# Side-chain preferences of an antibody Fv directed at a streptococcal N-acetyltransferase

The binder covers a surface of a Streptococcus N-acetyltransferase where two helices meet neighbouring strands and loops. One side presents a pair of arginines, the middle a histidine and two tyrosines, and the other side polar side chains and accessible backbone. All structures and effects on binding described here are computed, and none has been tested by experiment.

Target sequence: MSVVKIRSQEPSDGPALFQLYAQQGWDSFSQELLEQLLTASHWLMLEQEGQIIGSARYLTDGLRTVYLCELLVKAEYRRQGYGSQLMAELRRRYPGLRIDLISGADIFYDSLKMTRRGMGYRSKPEI

Starting Fv: VH: QVQLVQSGAEVKKPGSSVKVSCKSSGGKFSNFIFSWVRQAPGQGLDWMGGINVRNGIRAYAQKFQGRVTISADIFSNTAYMELNSLTSEDTAVYFCARAYVFRDDGGMDVWGQGTTVTVSS VL: QSALTQPPAVSGTPGQRVTISCSGSDSKVAELFINWYQQFPGTAPKLLIYSDDSRPSVVPDRFSGSKSGTSASLAISGLQSEDEAEYYCAATQNVYKPWVFGGGTQLTVL

Modelled complex:
Amino acid sequence: MSVVKIRSQEPSDGPALFQLYAQQGWDSFSQELLEQLLTASHWLMLEQEGQIIGSARYLTDGLRTVYLCELLVKAEYRRQGYGSQLMAELRRRYPGLRIDLISGADIFYDSLKMTRRGMGYRSKPEI
Amino acid sequence: QVQLVQSGAEVKKPGSSVKVSCKSSGGKFSNFIFSWVRQAPGQGLDWMGGINVRNGIRAYAQKFQGRVTISADIFSNTAYMELNSLTSEDTAVYFCARAYVFRDDGGMDVWGQGTTVTVSS
Amino acid sequence: QSALTQPPAVSGTPGQRVTISCSGSDSKVAELFINWYQQFPGTAPKLLIYSDDSRPSVVPDRFSGSKSGTSASLAISGLQSEDEAEYYCAATQNVYKPWVFGGGTQLTVL
């Protein structure tokens, strides 16, 4: 039986993260950017037999709010509860903080009983 | 070179204060949480408190609350611990240690050499 | 607040496998990250195990950590005379929370 582990990031996770983000079609995340983000954000890595099959990147002040930036599970591993496991680990690490996000998958977050708080807004970066 | 270098040994009288410094090198100073851990002669490790350099938020163990002040100076890459109202029970080696702020499941992977504080009358 | 309990002493002979336990007063150990530190006399502690069972690359693979229910364990296989030291478990909820140390375990290699 394959054991799934959730852990924080290691410096060597960059190439696997790049492949995961590229599979999602998120081309604005270069491998160089992802490797920099590994040292500038909090991460969960969902690992099966040494392979990264999902991730979550989050920001927090440790006092009030966890902001979930991205939540990814490899396409072939979706709908097996792994997204919920990543969210449960965030809750386990920060039981007293709220977890906020801008949803790209409303049905998934609704299934977790998260409350819709209003419209999300994003100011597009200027290049 | 990753290291924490602490100030030298101190001999103090009861009722006085001590301030120990911990200079950090290797990595960006604001990426770490610095902890202070003391060890009385023949005794175990006793976490005193820590500071998140990025936002300045401090935490203290209950037994030291009110007597300890922990601070950091980002200009000099130095963390400080000041302990007031010293008694002979405060005679100990005082260690600083750091943990990377972005890994919740990591540990204190870099430690200073320790600073011996002796409180005698 | 929560105390972590370790046996005060453990002994073994070269080549044996020894374990050092670390237990909390309730089920909170299951929810915490457990670290293990090694300390030789007159020196600073050294991180041996983090995140319950993860090992820094410089630490030999004969050191391993585990966690089950209300307790955690450090195992040392292939015991060597150089392993004679004090071992501490420590626990935290996340990087922003206080650390709690166990009382320490003196390992003697006979």
């Amino acid at each position: 039986m394959s054991v799934v582990k959730i852990r924080s990031q290691e410096p060597s996770d960059g190439p696997a993260l790049f492949q995961l983000y590229a599979q999602q079609g998120w081309d604005s995340f270069s491998q160089e950017l992802l490797e920099q983000l590994l040292t500038a954000s909090h991460w969960l890595m969902l690992e099966q037999e040494g392979q990264i099959i999902g991730s979550a990147r989050y920001l927090t002040d440790g006092l009030r709010t966890v902001y979930l930036c991205e939540l990814l599970v490899k396409a072939e591993y979706r709908r097996q509860g792994y997204g919920s496991q990543l969210m449960a680990e965030l809750r386990r690490r920060y039981p007293g903080l709220r977890i906020d996000l801008i949803s790209g998958a409303d049905i998934f977050y609704d299934s977790l009983k998260m409350t819709r708080r209003g419209m999300g807004y994003r100011s597009k970066p200027e290049i | 070179q990753v290291q924490l270098v602490q100030s030298g040994a101190e001999v103090k009288k009861p009722g006085s204060s001590v301030k120990v410094s911990c200079k950090s090198s290797g990595g960006k100073f604001s990426n770490f949480i610095f902890s202070w851990v003391r060890q009385a002669p023949g005794q175990g490790l006793d976490w005193m408190g820590g500071i998140n350099v990025r936002n300045g938020i401090r935490a203290y163990a209950q037994k030291f609350q009110g007597r300890v002040t922990i601070s950091a100076d980002i200009f000099s890459n130095t963390a400080y611990m000041e302990l007031n109202s010293l008694t002979s029970e405060d005679t100990a080696v005082y260690f600083c240690a750091r943990a990377y702020v972005f890994r919740d499941d990591g540990g204190m992977d870099v430690w200073g050499q320790g600073t011996t504080v002796t409180v005698s009358s | 607040q929560s105390a972590l309990t370790q046996p005060p002493a453990v002994s073994g002979t070269p080549g044996q496998r020894v374990t050092i336990s670390c237990s909390g007063s309730d089920s909170k150990v299951a929810e915490l990250f457990i670290n293990w530190y090694q300390q030789f006399p007159g020196t600073a502690p050294k991180l041996l195990i983090y995140s319950d069972d993860s090992r820094p690359s410089v630490v030999p693979d004969r050191f391993s950590g585990s966690k089950s229910g209300t307790s955690a364990s450090l195992a040392i296989s292939g015991l060597q005379s150089e392993d004679e030291a004090e071992y501490y478990c420590a626990a935290t909820q996340n990087v922003y929370k206080p650390w709690v140390f166990g009382g320490g375990t003196q390992l003697t290699v006979l």

Binder residues are marked HC (heavy chain) or LC (light chain), and unmarked residues belong to the target. Numbering is sequential along each chain.

In the starting model, CDR-H3 reaches from Ser8, Gln9 and Glu10 across Thr39 to His42 and on to Arg93. CDR-L1 and CDR-L3 cover Arg92 to Pro95, and CDR-L3 also meets Thr60 to Gly62. Each variant is built on the best design so far and compared with it.

(1) The variant combining HC tyrosine 100 to phenylalanine and HC aspartate 105 to lysine is predicted to be strongly affinity-lowering. HC Tyr100 hydrogen-bonds to the Thr39 backbone, while HC Asp105 bonds to Ser8 and forms a salt bridge with Arg93. The variant cannot be placed reliably on the target, so its contacts are unknown. Losing a hydroxyl and putting a positive charge beside an arginine could both contribute.

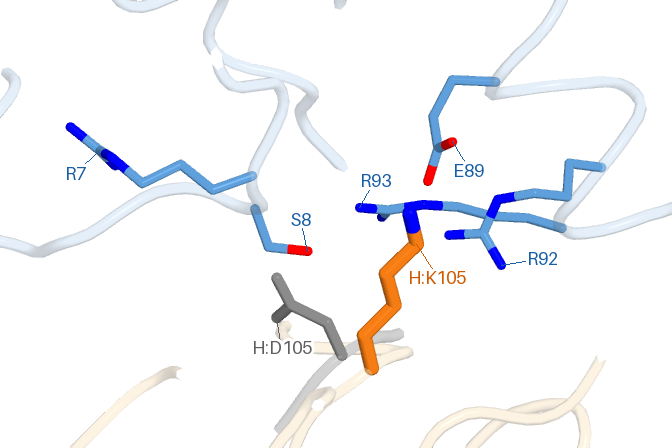
HC aspartate 105 to lysine, overlaid on the earlier pose near Ser8 and Arg93, with the old side chain gray, the new one orange and target residues blue. Dashes in these pictures mark polar contacts in a single prediction; the text follows the consensus of the predictions, so the two can differ.

(2) With HC aspartate 104 to tyrosine, LC glutamine 93 to leucine and LC tyrosine 96 to alanine in place, the Fv is expected to bind far worse. HC Asp104 pairs with Arg93 and hydrogen-bonds to Tyr58 and Tyr94, LC Gln93 bonds to the Arg92 backbone, and LC Tyr96 lies against His42, Tyr94 and Thr60 to Gly62. No dependable complex emerges. Each mutation removes or displaces a bonding group, and their costs cannot be separated.

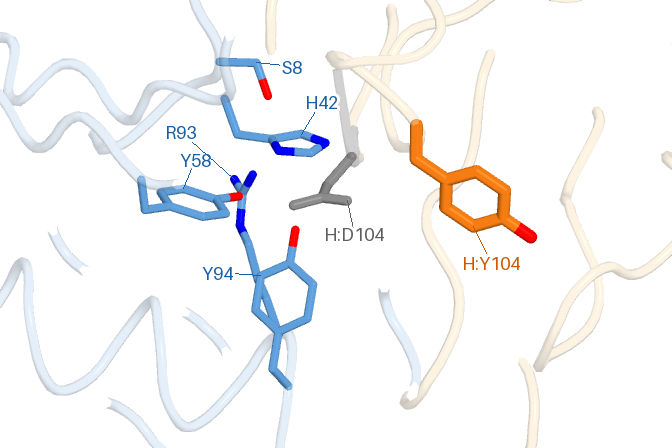
HC aspartate 104 to tyrosine, with target His42, Tyr58, Arg93 and Tyr94.

(3) For LC alanine 30 to tyrosine, LC phenylalanine 33 to lysine and LC tyrosine 96 to methionine, the computed consequence is much weaker binding. LC Ala30 only grazes Arg92, but LC Phe33 rests on Arg92 and Arg93, and LC Tyr96 adds a hydrogen bond with His42 to its broad packing. The new arrangement is uncertain, although replacing two interface rings with flexible chains is a plausible cause.

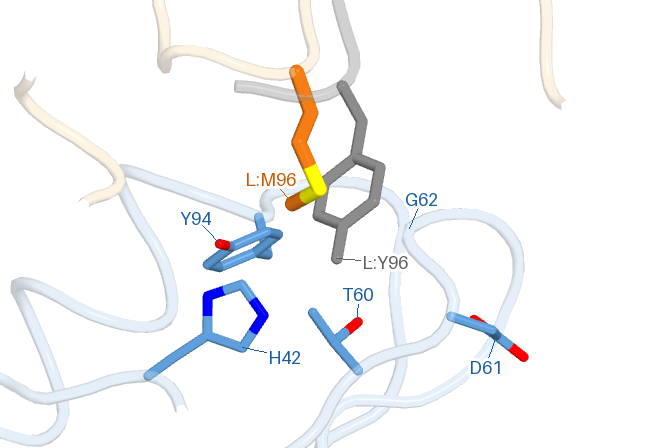
LC tyrosine 96 to methionine, with target His42, Thr60, Asp61, Gly62 and Tyr94.

(4) According to the model, LC phenylalanine 33 to glutamate likely diminishes binding greatly. A carboxylate might seem a natural partner for Arg92 and Arg93, yet this single mutation leaves no trustworthy binding mode. The site probably needs the flat surface that a ring offers to arginine side chains, and nearby Glu89 may also repel an acid.

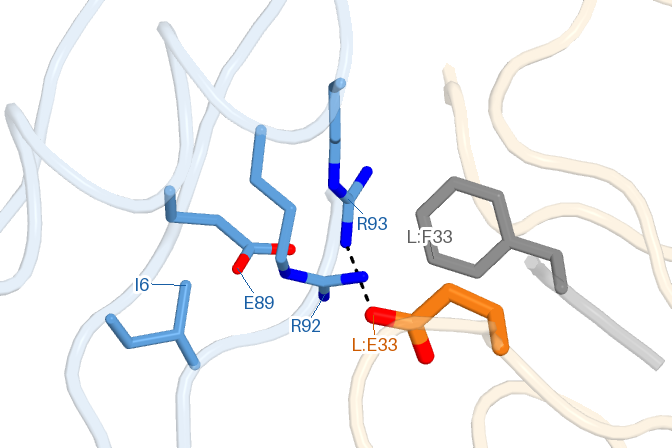
LC phenylalanine 33 to glutamate, with target Glu89, Arg92 and Arg93.

(5) HC phenylalanine 102 to arginine is paired with LC leucine 32 to valine; predicted affinity falls far below that of the best design so far, still the starting Fv. HC Phe102 lies along Thr39 to His42, whereas LC Leu32 scarcely reaches Arg92. A long, charged side chain may fit poorly in place of the ring, but the mutation is not isolated and no reliable structure supports the idea.

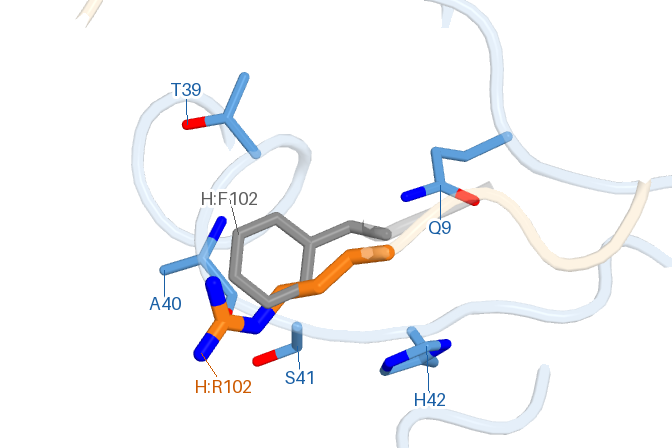
HC phenylalanine 102 to arginine, with target Gln9 and Thr39 to His42.

(6) The variant HC phenylalanine 102 to threonine is predicted to be affinity-enhancing and is carried forward. Threonine keeps contact with Thr39, Ser41 and His42, its hydroxyl bonds to the Thr39 backbone, and its own backbone bonds to Gln9. Elsewhere, HC Arg54 gains a hydrogen bond to the Ala40 backbone and HC Asp104 one to His42, although HC Asp105 loses Ser8. A small polar residue appears to suit this stretch by satisfying backbone groups that a ring can only cover.

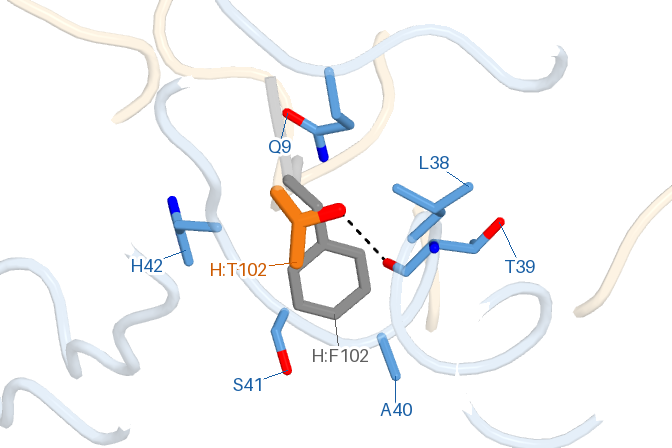
HC phenylalanine 102 to threonine, with target Gln9, Thr39, Ser41 and His42.

(7) With LC glutamate 31 to asparagine in place, the Fv is expected to bind about as well, and the mutation is not adopted. Both residues hydrogen-bond to Arg92 through their backbone, which probably explains why the charge matters little.

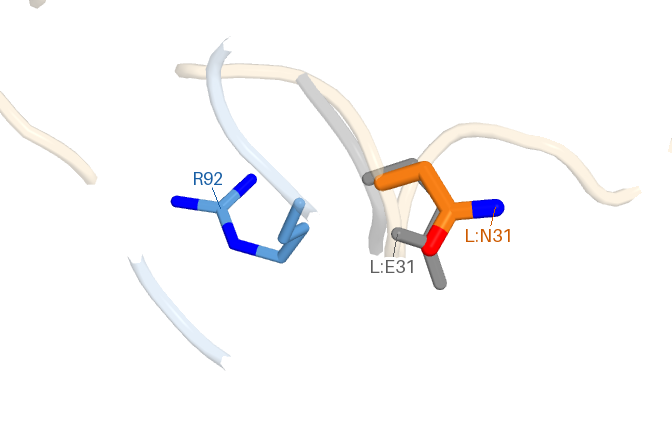
LC glutamate 31 to asparagine, beside target Arg92.

(8) For HC asparagine 55 to threonine with HC threonine 102 back to phenylalanine, the computed result is weaker binding. HC position 55 gives up a marginal contact with Asp61. The restored ring covers Thr39 to His42 without threonine's hydrogen bonds, and HC Arg54 loses Ala40. Recovered bonds from HC Tyr100 to Thr39 and HC Asp105 to Ser8 evidently do not compensate. This agrees with variant 6, though HC Thr55 may share the cost.

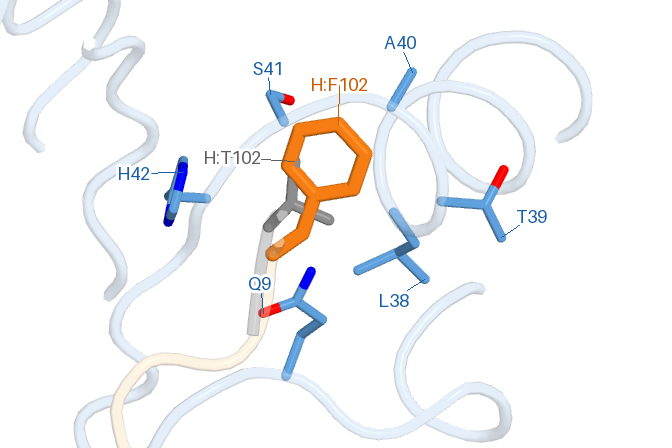
HC threonine 102 to phenylalanine, with target Gln9 and Leu38 to His42.

(9) The model suggests that HC valine 101 to proline, HC aspartate 104 to serine and LC tyrosine 96 to phenylalanine together diminish binding sharply. No credible complex is obtained, so only the former contacts offer clues. Serine cannot reproduce the Arg93 salt bridge and is unlikely to span His42, Tyr58 and Tyr94, while phenylalanine lacks the hydroxyl that now bonds to the Thr60 backbone. HC Val101 merely brushes His42, but proline could distort the loop.

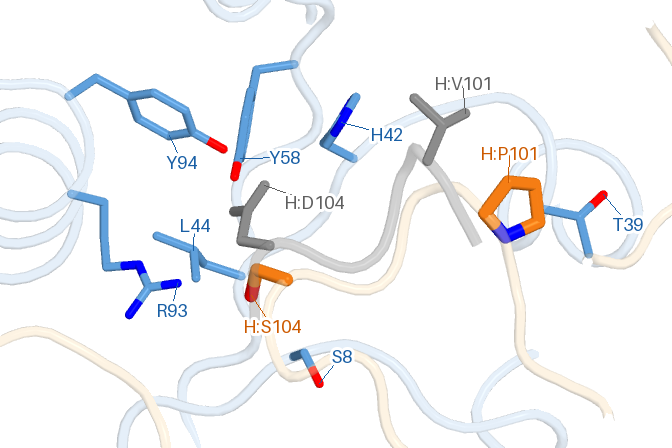
HC aspartate 104 to serine and HC valine 101 to proline, with target His42, Tyr58, Arg93 and Tyr94.

(10) LC asparagine 94 to methionine, LC valine 95 to serine and LC tyrosine 96 to phenylalanine are combined; predicted affinity drops steeply. LC Met94 lies against Arg93 and Tyr94 but loses the hydrogen bond to the Arg93 backbone, and LC Ser95 loses a faint contact with Tyr94. LC Phe96 holds none of tyrosine's contacts steadily, and HC Ile57 leaves Leu63. The tyrosine hydroxyl may therefore anchor its ring, although the neighbouring mutations could also shift the loop.

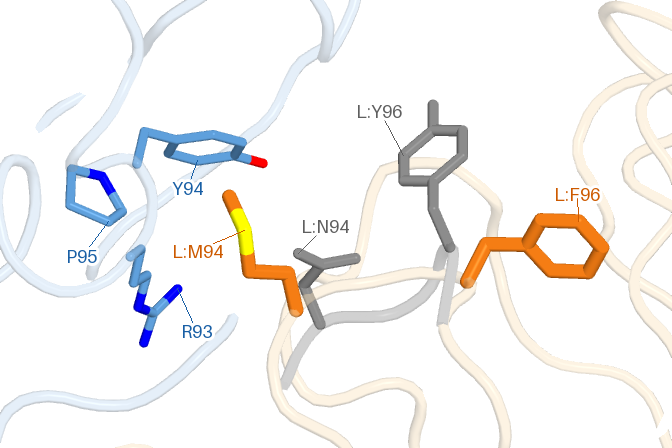
LC tyrosine 96 to phenylalanine and LC asparagine 94 to methionine, with the old binder overlaid on the new pose near target Arg93, Tyr94 and Pro95.

(11) The variant carrying LC alanine 30 to glutamate, LC glutamate 31 to asparagine and LC leucine 32 to methionine is predicted to be affinity-enhancing, and all three mutations are kept. Local contacts do not explain the gain, since LC position 31 keeps its backbone bond to Arg92 and its neighbours still only graze that residue. Farther away, HC Thr102 gains bonds to Gln9 and the Ser41 backbone, while some packing on Thr39 and Tyr58 is lost. LC Asn31 alone is neutral in variant 7, which points to the flanking mutations or the combination.

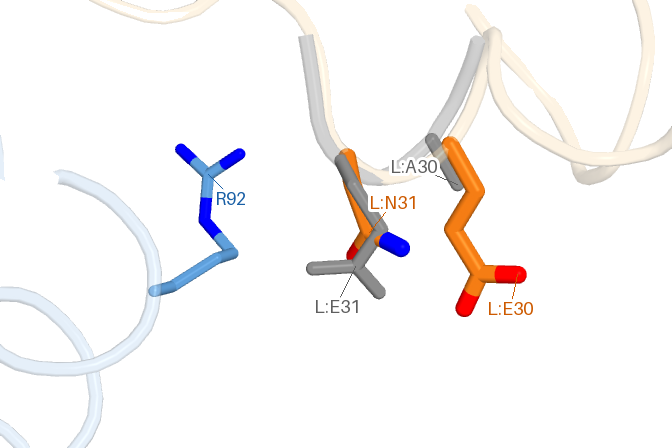
LC glutamate 31 to asparagine and LC alanine 30 to glutamate, beside target Arg92.

(12) With HC arginine 54 to threonine, LC methionine 32 to glutamine and LC valine 95 to tyrosine in place, the Fv is expected to bind far worse. Threonine is probably too short to keep the bond to the Ala40 backbone. Both LC positions previously make only light contact, but tyrosine could crowd His42 and Tyr94. With the binding geometry unresolved, both explanations remain tentative.

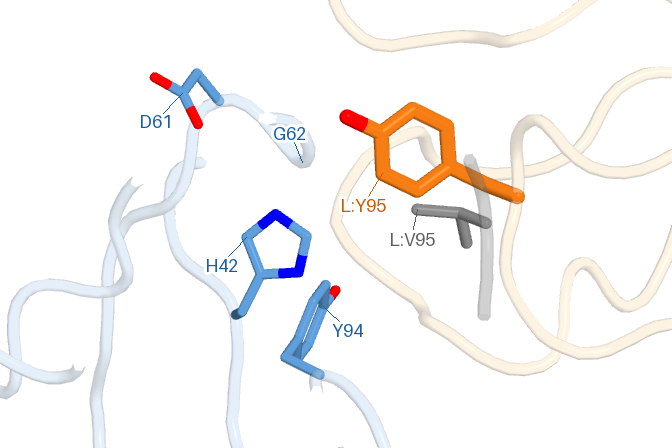
LC valine 95 to tyrosine, with target His42, Asp61, Gly62 and Tyr94.

(13) For HC valine 101 to serine, LC glutamate 30 to aspartate and LC phenylalanine 33 to lysine, the computed consequence is weaker binding. HC Ser101 still brushes His42, while LC Asp30 has no stable contact. LC Lys33 bonds to the Ile6 backbone instead of covering Arg92 and Arg93, and LC Asn31 loses its bond to Arg92. As in variant 4, removing the ring plausibly loosens the hold on this helix.

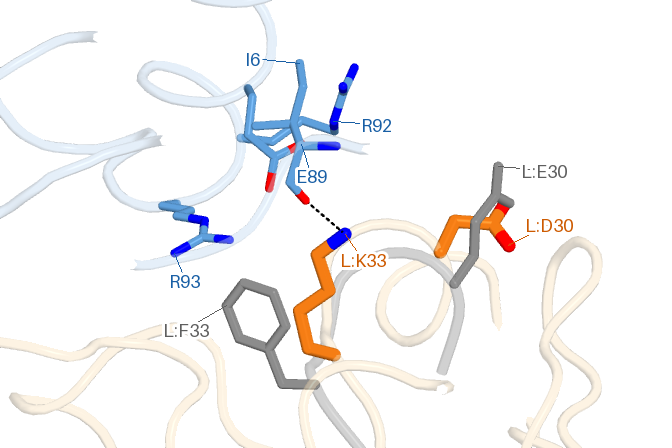
LC phenylalanine 33 to lysine and LC glutamate 30 to aspartate, with target Ile6, Arg92 and Arg93.

(14) According to the model, LC methionine 32 to glutamine, LC phenylalanine 33 to glutamate and LC asparagine 94 to aspartate likely diminish binding greatly. The complex is too uncertain to yield contacts. LC Met32 has little contact to lose, and LC Glu33, already damaging alone in variant 4, may suffice as a cause. Aspartate also lacks the amide donor with which LC Asn94 probably binds the Arg93 backbone.

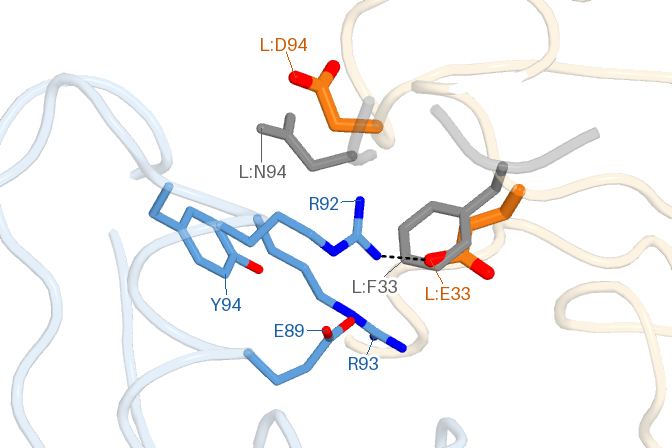
LC asparagine 94 to aspartate and LC phenylalanine 33 to glutamate, with target Glu89, Arg92, Arg93 and Tyr94.

(15) HC alanine 99 to methionine is paired with HC tyrosine 100 to asparagine; predicted affinity rises above that of the best design so far, and both are retained. Neither position touches the target steadily, immediately before or after mutation. The one new contact is a hydrogen bond from HC Arg54 to the Thr39 backbone. An indirect effect on loop shape is possible, but the contacts do not establish it.

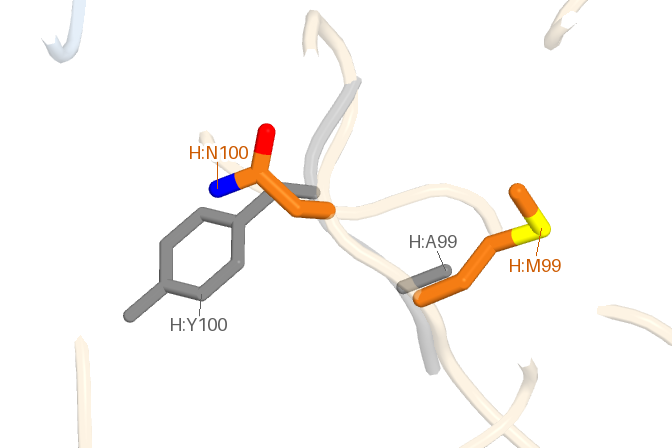
HC tyrosine 100 to asparagine and HC alanine 99 to methionine, with no target residue close enough to be drawn.

Variant 15 is the best design overall, with a confidently modelled interface and far better predicted binding than the starting Fv. It carries HC Met99, HC Asn100, HC Thr102, LC Glu30, LC Asn31 and LC Met32.

Final Fv: VH: QVQLVQSGAEVKKPGSSVKVSCKSSGGKFSNFIFSWVRQAPGQGLDWMGGINVRNGIRAYAQKFQGRVTISADIFSNTAYMELNSLTSEDTAVYFCARMNVTRDDGGMDVWGQGTTVTVSS VL: QSALTQPPAVSGTPGQRVTISCSGSDSKVENMFINWYQQFPGTAPKLLIYSDDSRPSVVPDRFSGSKSGTSASLAISGLQSEDEAEYYCAATQNVYKPWVFGGGTQLTVL

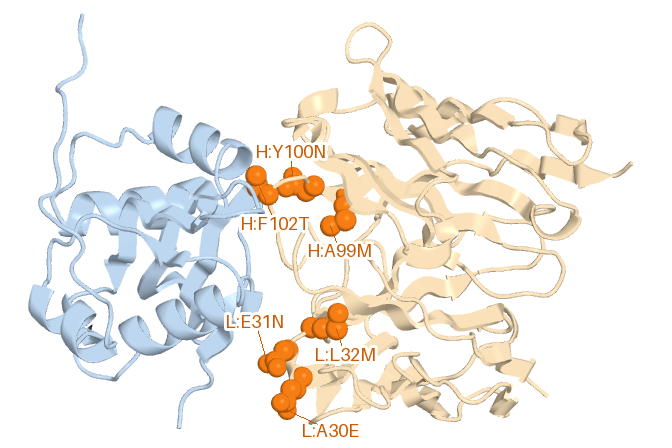
The final complex, with the target pale blue, the binder pale orange and side chains that differ from the start as orange spheres.

The predictions favor a polar CDR-H3 beside two aromatic LC residues. Single mutations give the firmest guidance: a small hydroxyl-bearing residue at HC 102 for the backbone around Thr39 to His42, and phenylalanine rather than an acid at LC 33 against Arg92 and Arg93. Combined mutations suggest keeping HC Asp104 for His42, Tyr58 and Tyr94, HC Asp105 for Ser8 and Arg93, and LC Tyr96, with its hydroxyl, for the Thr60 loop. They likewise support HC Arg54, LC Gln93 and LC Asn94 as hydrogen-bond donors to the target backbone. There is more freedom at HC 99 and 100 and LC 30 to 32, whose side chains make little contact in the final model. The predictions argue against either charge at LC 33 and, less directly, against a positive charge at HC 102 or 105 or the replacement of HC Asp104 or LC Tyr96.